# Mutating a minibinder against a Micromonosporaceae VOC domain protein

A tryptophan on a β-strand marks this site on the target, a VOC domain-containing protein from Micromonosporaceae. It belongs to a largely aromatic patch, flanked by a glycine-rich loop and an exposed strand edge.

Target sequence: MSSTPVTWFEIGSDRPDEAQRFYADLFGWTFEEQGGPGGSYRQTAAGGEPGIGGAIRGTDSAADNYAIFYAQVTDVAETCRRAESAGGTVLAPPVTTPSGLTHARLRDPSGNLLGVFTPPAAG

Starting binder, 87 residues: GKYFVLEMKEKGFSSPFYLLIEYDEEKNIPTILDFYKNKKDAEKELKKRKGEVYSPNMSEKEKKEIVSSIYLGSGDYKELEEVLKKQ

This is the structural model for those sequences.
Amino acid sequence: MSSTPVTWFEIGSDRPDEAQRFYADLFGWTFEEQGGPGGSYRQTAAGGEPGIGGAIRGTDSAADNYAIFYAQVTDVAETCRRAESAGGTVLAPPVTTPSGLTHARLRDPSGNLLGVFTPPAAG
Amino acid sequence: GKYFVLEMKEKGFSSPFYLLIEYDEEKNIPTILDFYKNKKDAEKELKKRKGEVYSPNMSEKEKKEIVSSIYLGSGDYKELEEVLKKQ
Repeated sequence: MSSTPVTWFEIGSDRPDEAQRFYADLFGWTFEEQGGPGGSYRQTAAGGEPGIGGAIRGTDSAADNYAIFYAQVTDVAETCRRAESAGGTVLAPPVTTPSGLTHARLRDPSGNLLGVFTPPAAG
Repeated sequence: GKYFVLEMKEKGFSSPFYLLIEYDEEKNIPTILDFYKNKKDAEKELKKRKGEVYSPNMSEKEKKEIVSSIYLGSGDYKELEEVLKKQ
């Protein structure tokens, strides 16, 4: 059995401009925006290898904020079934995009939020 | 399969956009087939798909997870941007 890597992170913030400045000032991160001004999604290499990259996503309120990792799995639907059997909760059914990427969000048995995904199907 | 059109509203976009989605009961995973700027164009494509038309009862939380998937697939997001730039 191969180990499952963590390959992405995501920071949910109701004040994404403030969050972006915070991480830029503190860690020197630079960001690229997707989804336009006001911060739908802002990606960063977060200093590059050997680390992982991630993004800041805008949320509706402070109560919705988070900092989570994404585990890269081979089968999101199967991972979700196994997570539920092991005491976790699947927050929404996974969906597949035109590129073939599938993603889901989970809570572990302690209630911590995390994500899982498969990258686009490419040979 | 079953098909439906889903209206998406997301902070940072000036207007809603629309998804054509296929639900494959064998996989139990909805699949986004394409993006549209106009509801009527999405509904026209829905009509061409001669499968069962499906109207899901999706919460706003579930819709936000769909948008998350689009962001994670960077090629998917670029396709959406190109659609939104067109008339």

Every structure and outcome here reflects a computed view of the interface, not a lab measurement. Each variant was built on the running best, and its mutations were carried forward only if it improved on that design.

## 1. Leu72Phe

The predicted interaction between the target and the Leu72Phe variant benefited. Leu72, in a binder loop, already lay against target Trp8, Tyr70, Leu101 and His103. Phenylalanine kept those neighbours and also reached Phe117, so a ring probably filled the aromatic patch better. The mutation was kept, despite losses elsewhere that included binder Glu10's salt bridge to target Arg57.

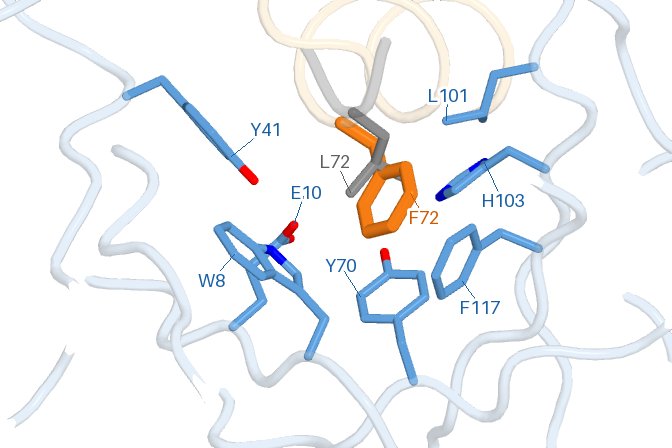
Leu72Phe, with the old side chain gray, the new one orange, and target Trp8, Glu10, Tyr41, Tyr70, Leu101, His103 and Phe117 blue. The close-ups each come from a single predicted structure, whose polar contacts are dashed; the discussion ignores those that don't recur across predictions.

## 2. Tyr71Leu

Tyr71Leu was expected to weaken the complex greatly. Tyr71, in the binder's second helix, had rested against target Pro37, Tyr41 and Arg57. With leucine, the binder could not be placed reliably, leaving no new contacts to inspect. A shorter, branched side chain may be a poor substitute for a flat ring beside tyrosine and arginine.

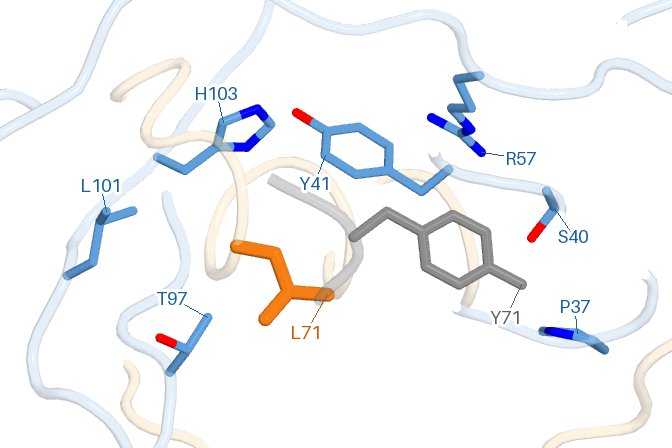
Tyr71Leu laid onto the earlier design's pose, with target Pro37, Ser40, Tyr41, Arg57, Thr97, Leu101 and His103.

## 3. Ser68Ala/Tyr71Phe/Asp76Asn

Ser68Ala/Tyr71Phe/Asp76Asn was predicted to weaken binding severely, and gave no trustworthy arrangement of the complex. Binder Ser68 had hydrogen-bonded to target Arg57 and Arg105, and Asp76, in the binder's third helix, to target Thr97 and Ser99. The variant removed the Ser68 and Tyr71 hydroxyls and the Asp76 charge at once, so no single mutation could be blamed.

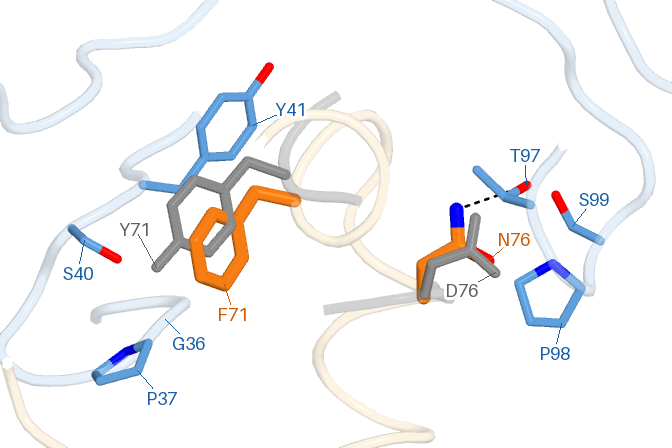
Asp76Asn and Tyr71Phe, with target Gly36, Pro37, Ser40, Tyr41, Thr97, Pro98 and Ser99.

## 4. Glu62Pro

With Glu62Pro, the complex was expected to form less readily. Binder Glu62 only grazed target Ala92 and Pro93, and proline still grazed Ala92, so the contacts explained little. Proline restricts the backbone and may have disturbed the binder's second helix.

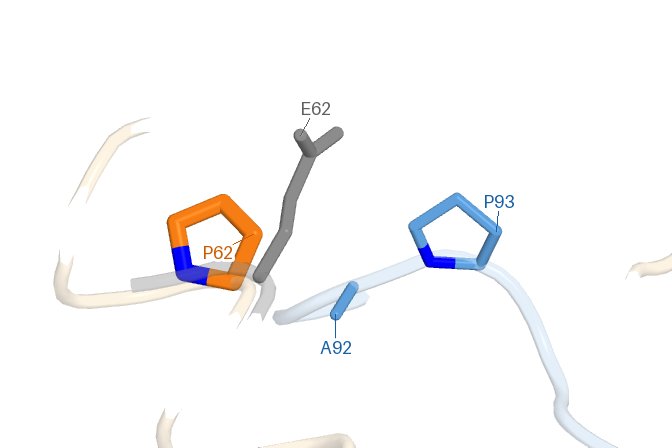
Glu62Pro beside target Ala92 and Pro93.

## 5. Phe72His/Tyr77Leu/Glu81Gln

Phe72His/Tyr77Leu/Glu81Gln would probably leave binding about the same, according to the prediction. Binder His72 met the same target residues as phenylalanine, including Phe117, which suggested that another flat ring could serve. In the binder's third helix, Leu77 touched target Gly36 and Tyr41 as well as Gly35, while Gln81 preserved the hydrogen bond to the Gly36 backbone. Gains and losses could have cancelled.

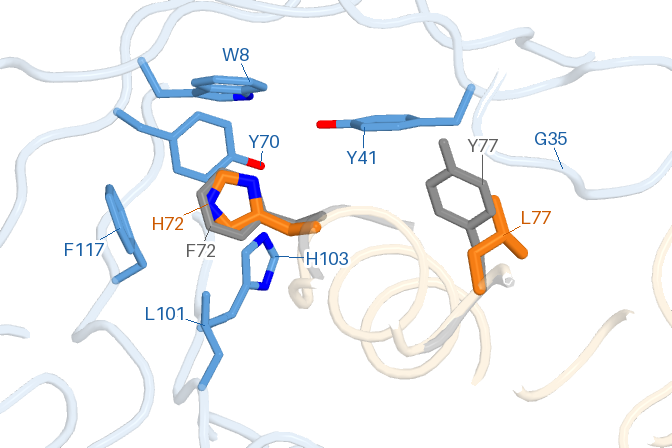
Phe72His and Tyr77Leu, with target Trp8, Gly35, Tyr41, Tyr70, Leu101, His103 and Phe117.

## 6. Pro30Leu

The modelled interaction between the target and the Pro30Leu variant benefited greatly. Pro30, in the binder's third strand, already paired backbone to backbone with target Thr96. Leucine kept that bond, added a backbone hydrogen bond to target Pro94, and settled against Pro93 and Val95.

Proline has no amide hydrogen to donate, so replacing it likely extended the strand pairing, while the new side chain covered a hydrophobic surface. Pro30Leu joined Leu72Phe in the running best.

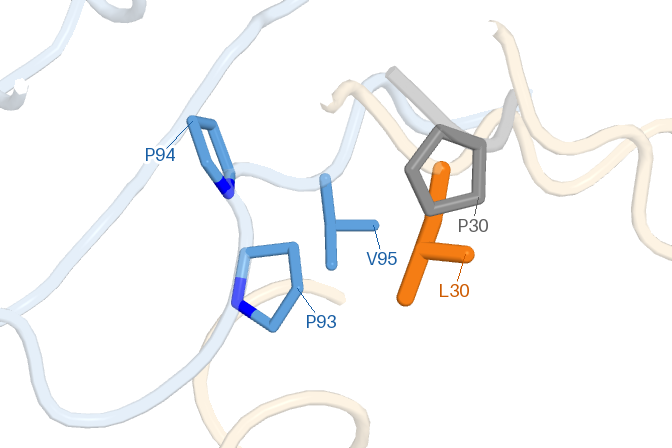
Pro30Leu beside target Pro93, Pro94 and Val95.

## 7. Ile32Phe

Ile32Phe was expected to weaken the complex. On the same binder strand, both side chains contacted target Val95 and Pro98, and the backbone bond to Thr96 survived. Other contacts shifted: some appeared, but binder Thr31 lost target Thr96 and binder Tyr71 lost target Arg57. The bulkier ring may have nudged the binder into a poorer fit.

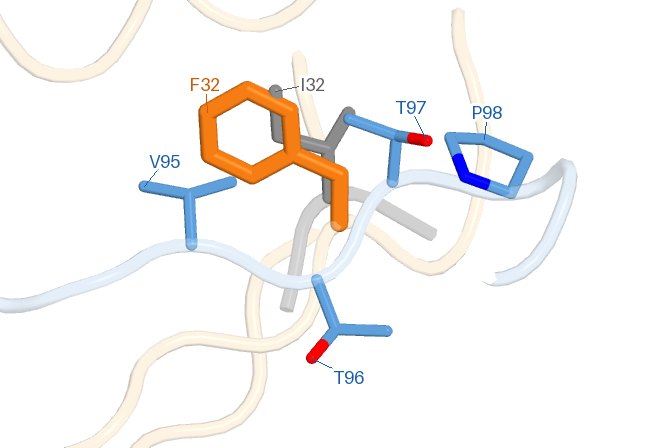
Ile32Phe with target Val95, Thr96, Thr97 and Pro98.

## 8. Thr31Asn

Thr31Asn was predicted to leave binding essentially unchanged. The binder's threonine had leaned on target Thr96, whereas asparagine hardly reached it. That side-chain contact apparently added little to the strand pairing.

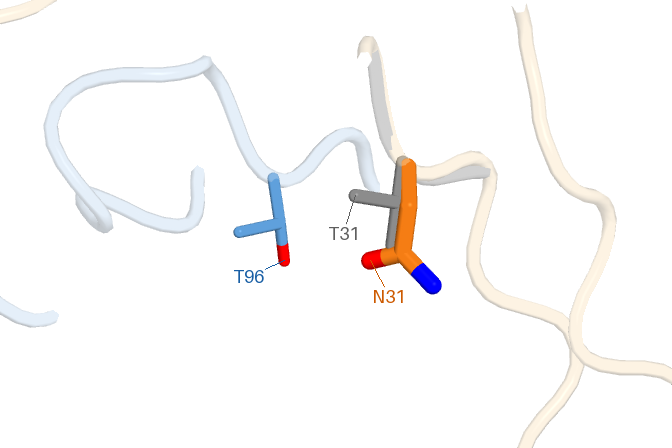
Thr31Asn beside target Thr96.

## 9. Glu81His

With Glu81His, the complex was expected to form about as readily. Binder Glu81 had touched target Gly35 and Gly36 and hydrogen-bonded to the Gly36 backbone. Histidine lay against Gly36 and Pro37 without that bond, suggesting that it was dispensable.

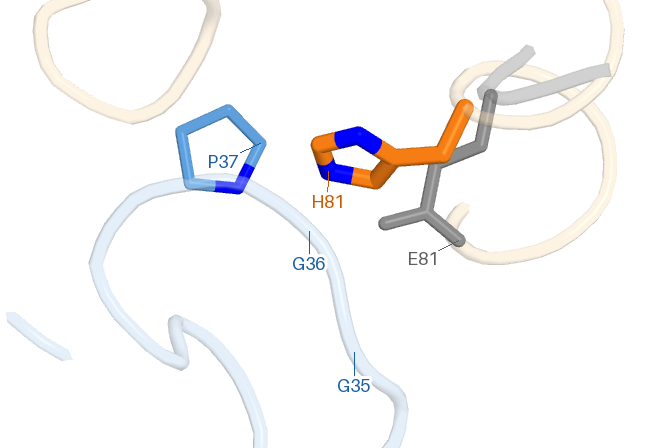
Glu81His with target Gly35, Gly36 and Pro37.

## 10. Ser68Ala/Ser74Gly/Gly75Gln

With Ser68Ala/Ser74Gly/Gly75Gln, computed binding was improved. Binder position 68 traded a hydrogen bond to target Arg57 for contact with Arg105. Binder positions 74 and 75 had lacked steady partners; now Gly74 brushed target Tyr41 and Gln43, and Gln75 rested on target Ser99.

The backbone of binder Gly73 also gained hydrogen bonds to target Tyr41 and Gln43, perhaps because a neighbouring glycine let the loop turn more freely. No mutation was tested alone, and all three were carried forward.

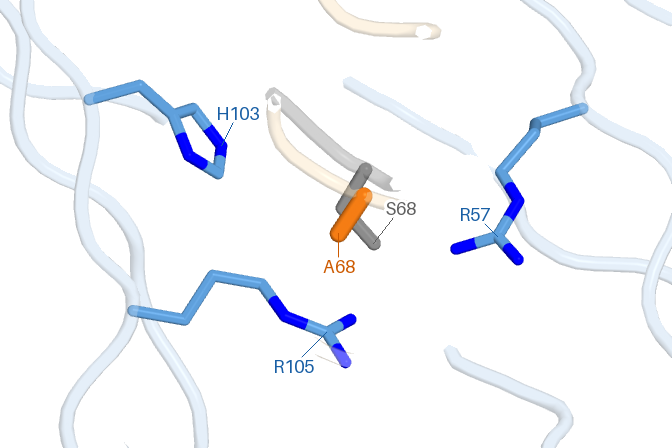
Ser68Ala with target Arg57, His103 and Arg105.

## 11. Asp41Glu

The predicted interaction between the target and the Asp41Glu variant was essentially unaffected. This position lies in the binder's first helix, where neither acidic side chain made lasting contact with the target.

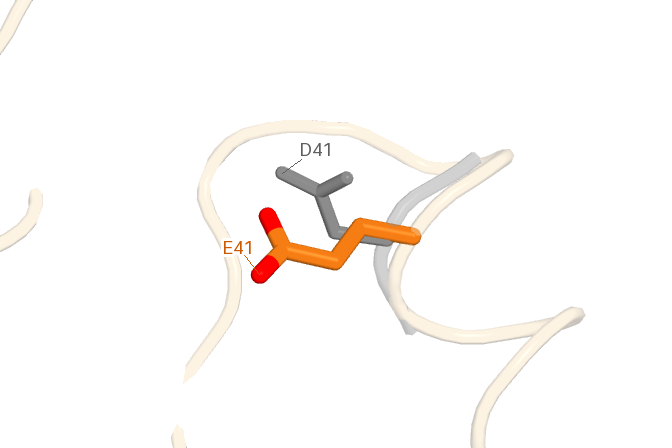
Asp41Glu, with no target residue close enough to be drawn.

## 12. Glu81Gly

Glu81Gly was expected to leave the complex much as it was. The binder's glutamate had sat against target Gly36, while glycine only skimmed Gly36 and Pro37. The side chain seemed unnecessary, though gains elsewhere, such as binder Tyr77 meeting target Gln34, may have compensated.

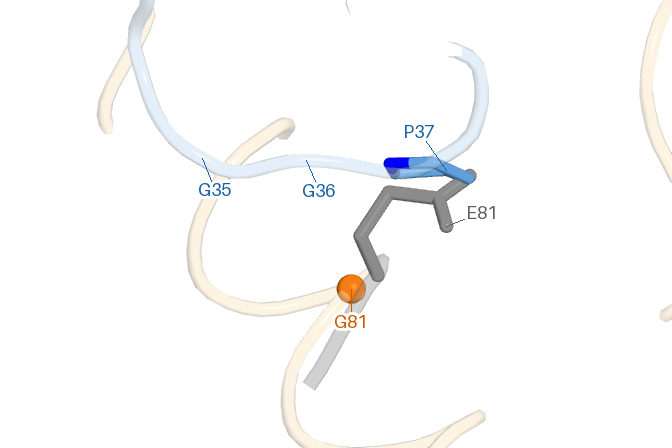
Glu81Gly with target Gly35, Gly36 and Pro37.

## 13. Lys64Met

Lys64Met was predicted to make little difference to binding. Lys64, in the binder's second helix, had formed a salt bridge with target Asp64, which methionine scarcely touched. Salt bridges often yield little net gain because water also solvates the charges well, and that may have applied here.

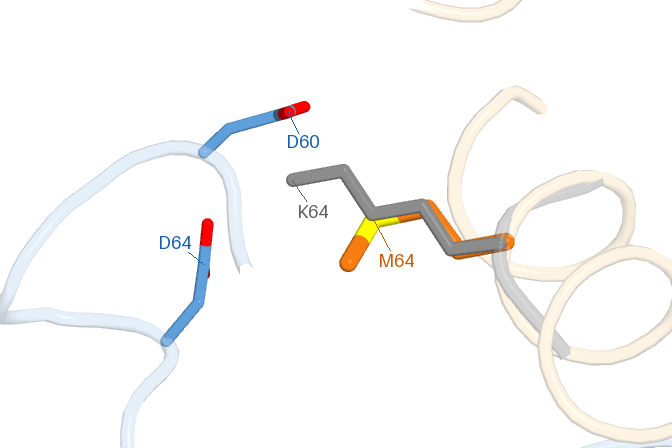
Lys64Met beside target Asp60 and Asp64.

## 14. Val67Leu

After Val67Leu, the complex was expected to form about as readily as before. Both side chains, on the binder's second helix, made only glancing contact with target Arg57, so the extra carbon found no new partner.

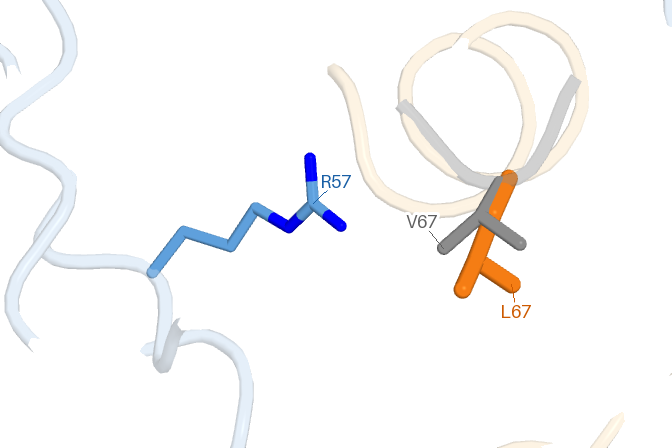
Val67Leu beside target Arg57.

## 15. Ile66Leu/Tyr71Phe/Gly74Ser

With Ile66Leu/Tyr71Phe/Gly74Ser, modelled binding was compromised. Binder Leu66 made fuller contact with target Val95, but binder Phe71 retained only target Tyr41, losing Ser40 and Arg57. Binder Ser74 hydrogen-bonded to target Gln43, while binder Gly73 lost its backbone bonds to Tyr41 and Gln43. Either the missing tyrosine hydroxyl or a less flexible loop could explain the decline, but the effects were not separable.

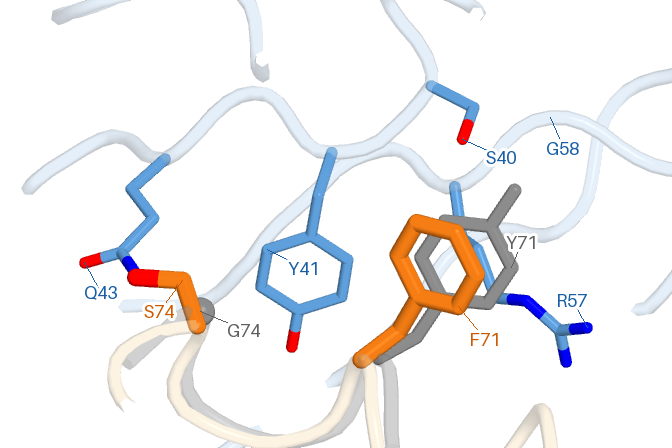
Tyr71Phe and Gly74Ser, with target Ser40, Tyr41, Gln43, Arg57 and Gly58.

## 16. Glu81Asp

The computed interaction between the target and the Glu81Asp variant was largely unaffected. The binder's shorter acid still touched target Gly36 and added a hydrogen bond to its backbone, with no evident benefit.

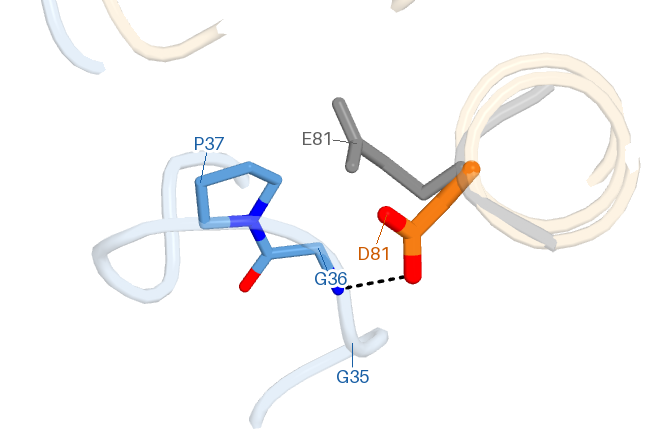
Glu81Asp with target Gly35, Gly36 and Pro37.

## 17. Leu30Gln/Ala68Ser/Gly73Pro

Leu30Gln/Ala68Ser/Gly73Pro was expected to weaken the complex. Binder Gln30 kept the strand pairing and hydrogen-bonded to the target's Pro93 backbone, but lost Val95. Binder Ser68 exchanged contact with target Arg105 for a bond to Arg57. Binder Pro73 reached target Trp8 and Leu101 but gave up the backbone bond to Tyr41. Less hydrophobic cover on Val95 was a plausible cause, though any of the three mutations could have contributed.

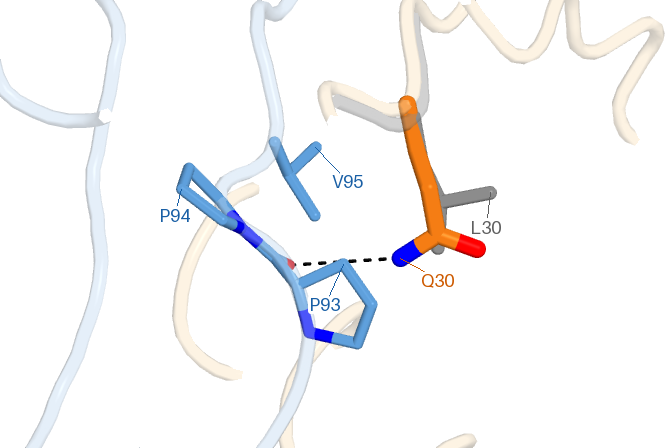
Leu30Gln beside target Pro93, Pro94 and Val95.

## What this target wants from a binder

The overall best was variant 10, carrying Pro30Leu/Ser68Ala/Leu72Phe/Ser74Gly/Gly75Gln. It was predicted to bind far better than the starting design, with a confidently modelled interface.

Final sequence: GKYFVLEMKEKGFSSPFYLLIEYDEEKNILTILDFYKNKKDAEKELKKRKGEVYSPNMSEKEKKEIVASIYFGGQDYKELEEVLKKQ

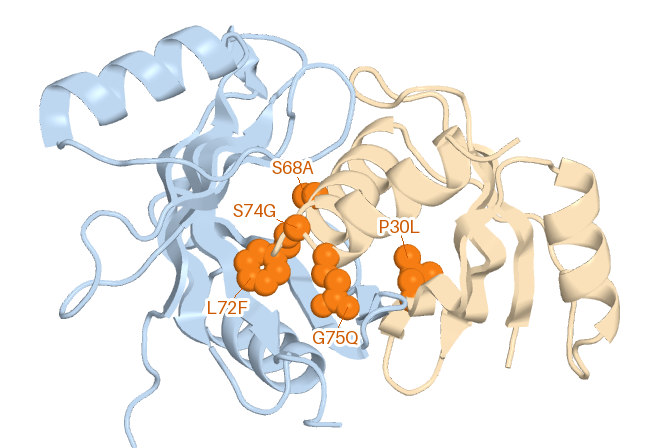
The whole final complex, with the target pale blue, the binder pale orange, and side chains that differ from the start as orange spheres.

The predictions favored a binder strand paired with the backbone of target Pro94 and Thr96. Leucine at binder position 30 supplied both a backbone donor and hydrophobic cover for target Val95, while isoleucine suited binder position 32. They also favored a ring at binder position 72, reaching from target Trp8 to Phe117, with tyrosine beside it at 71. Binder Ala68, Gly74 and Gln75 helped as a set, with Gly73 bonding to target Tyr41 and Gln43.

The best design also kept polar links from binder Glu65 to target Arg105, Ser69 to target His103, and Asp76 to target Thr97 and Ser99, though none was tested alone. Binder positions 31, 41, 64, 67 and 81 tolerated the substitutions tried. The predictions argued against proline at binder positions 30 and 62, phenylalanine at 32 and leucine at 71. Less certainly, since these came in combinations, they disfavored Gln30, Phe71, Pro73, Ser74 and Asn76 in the binder.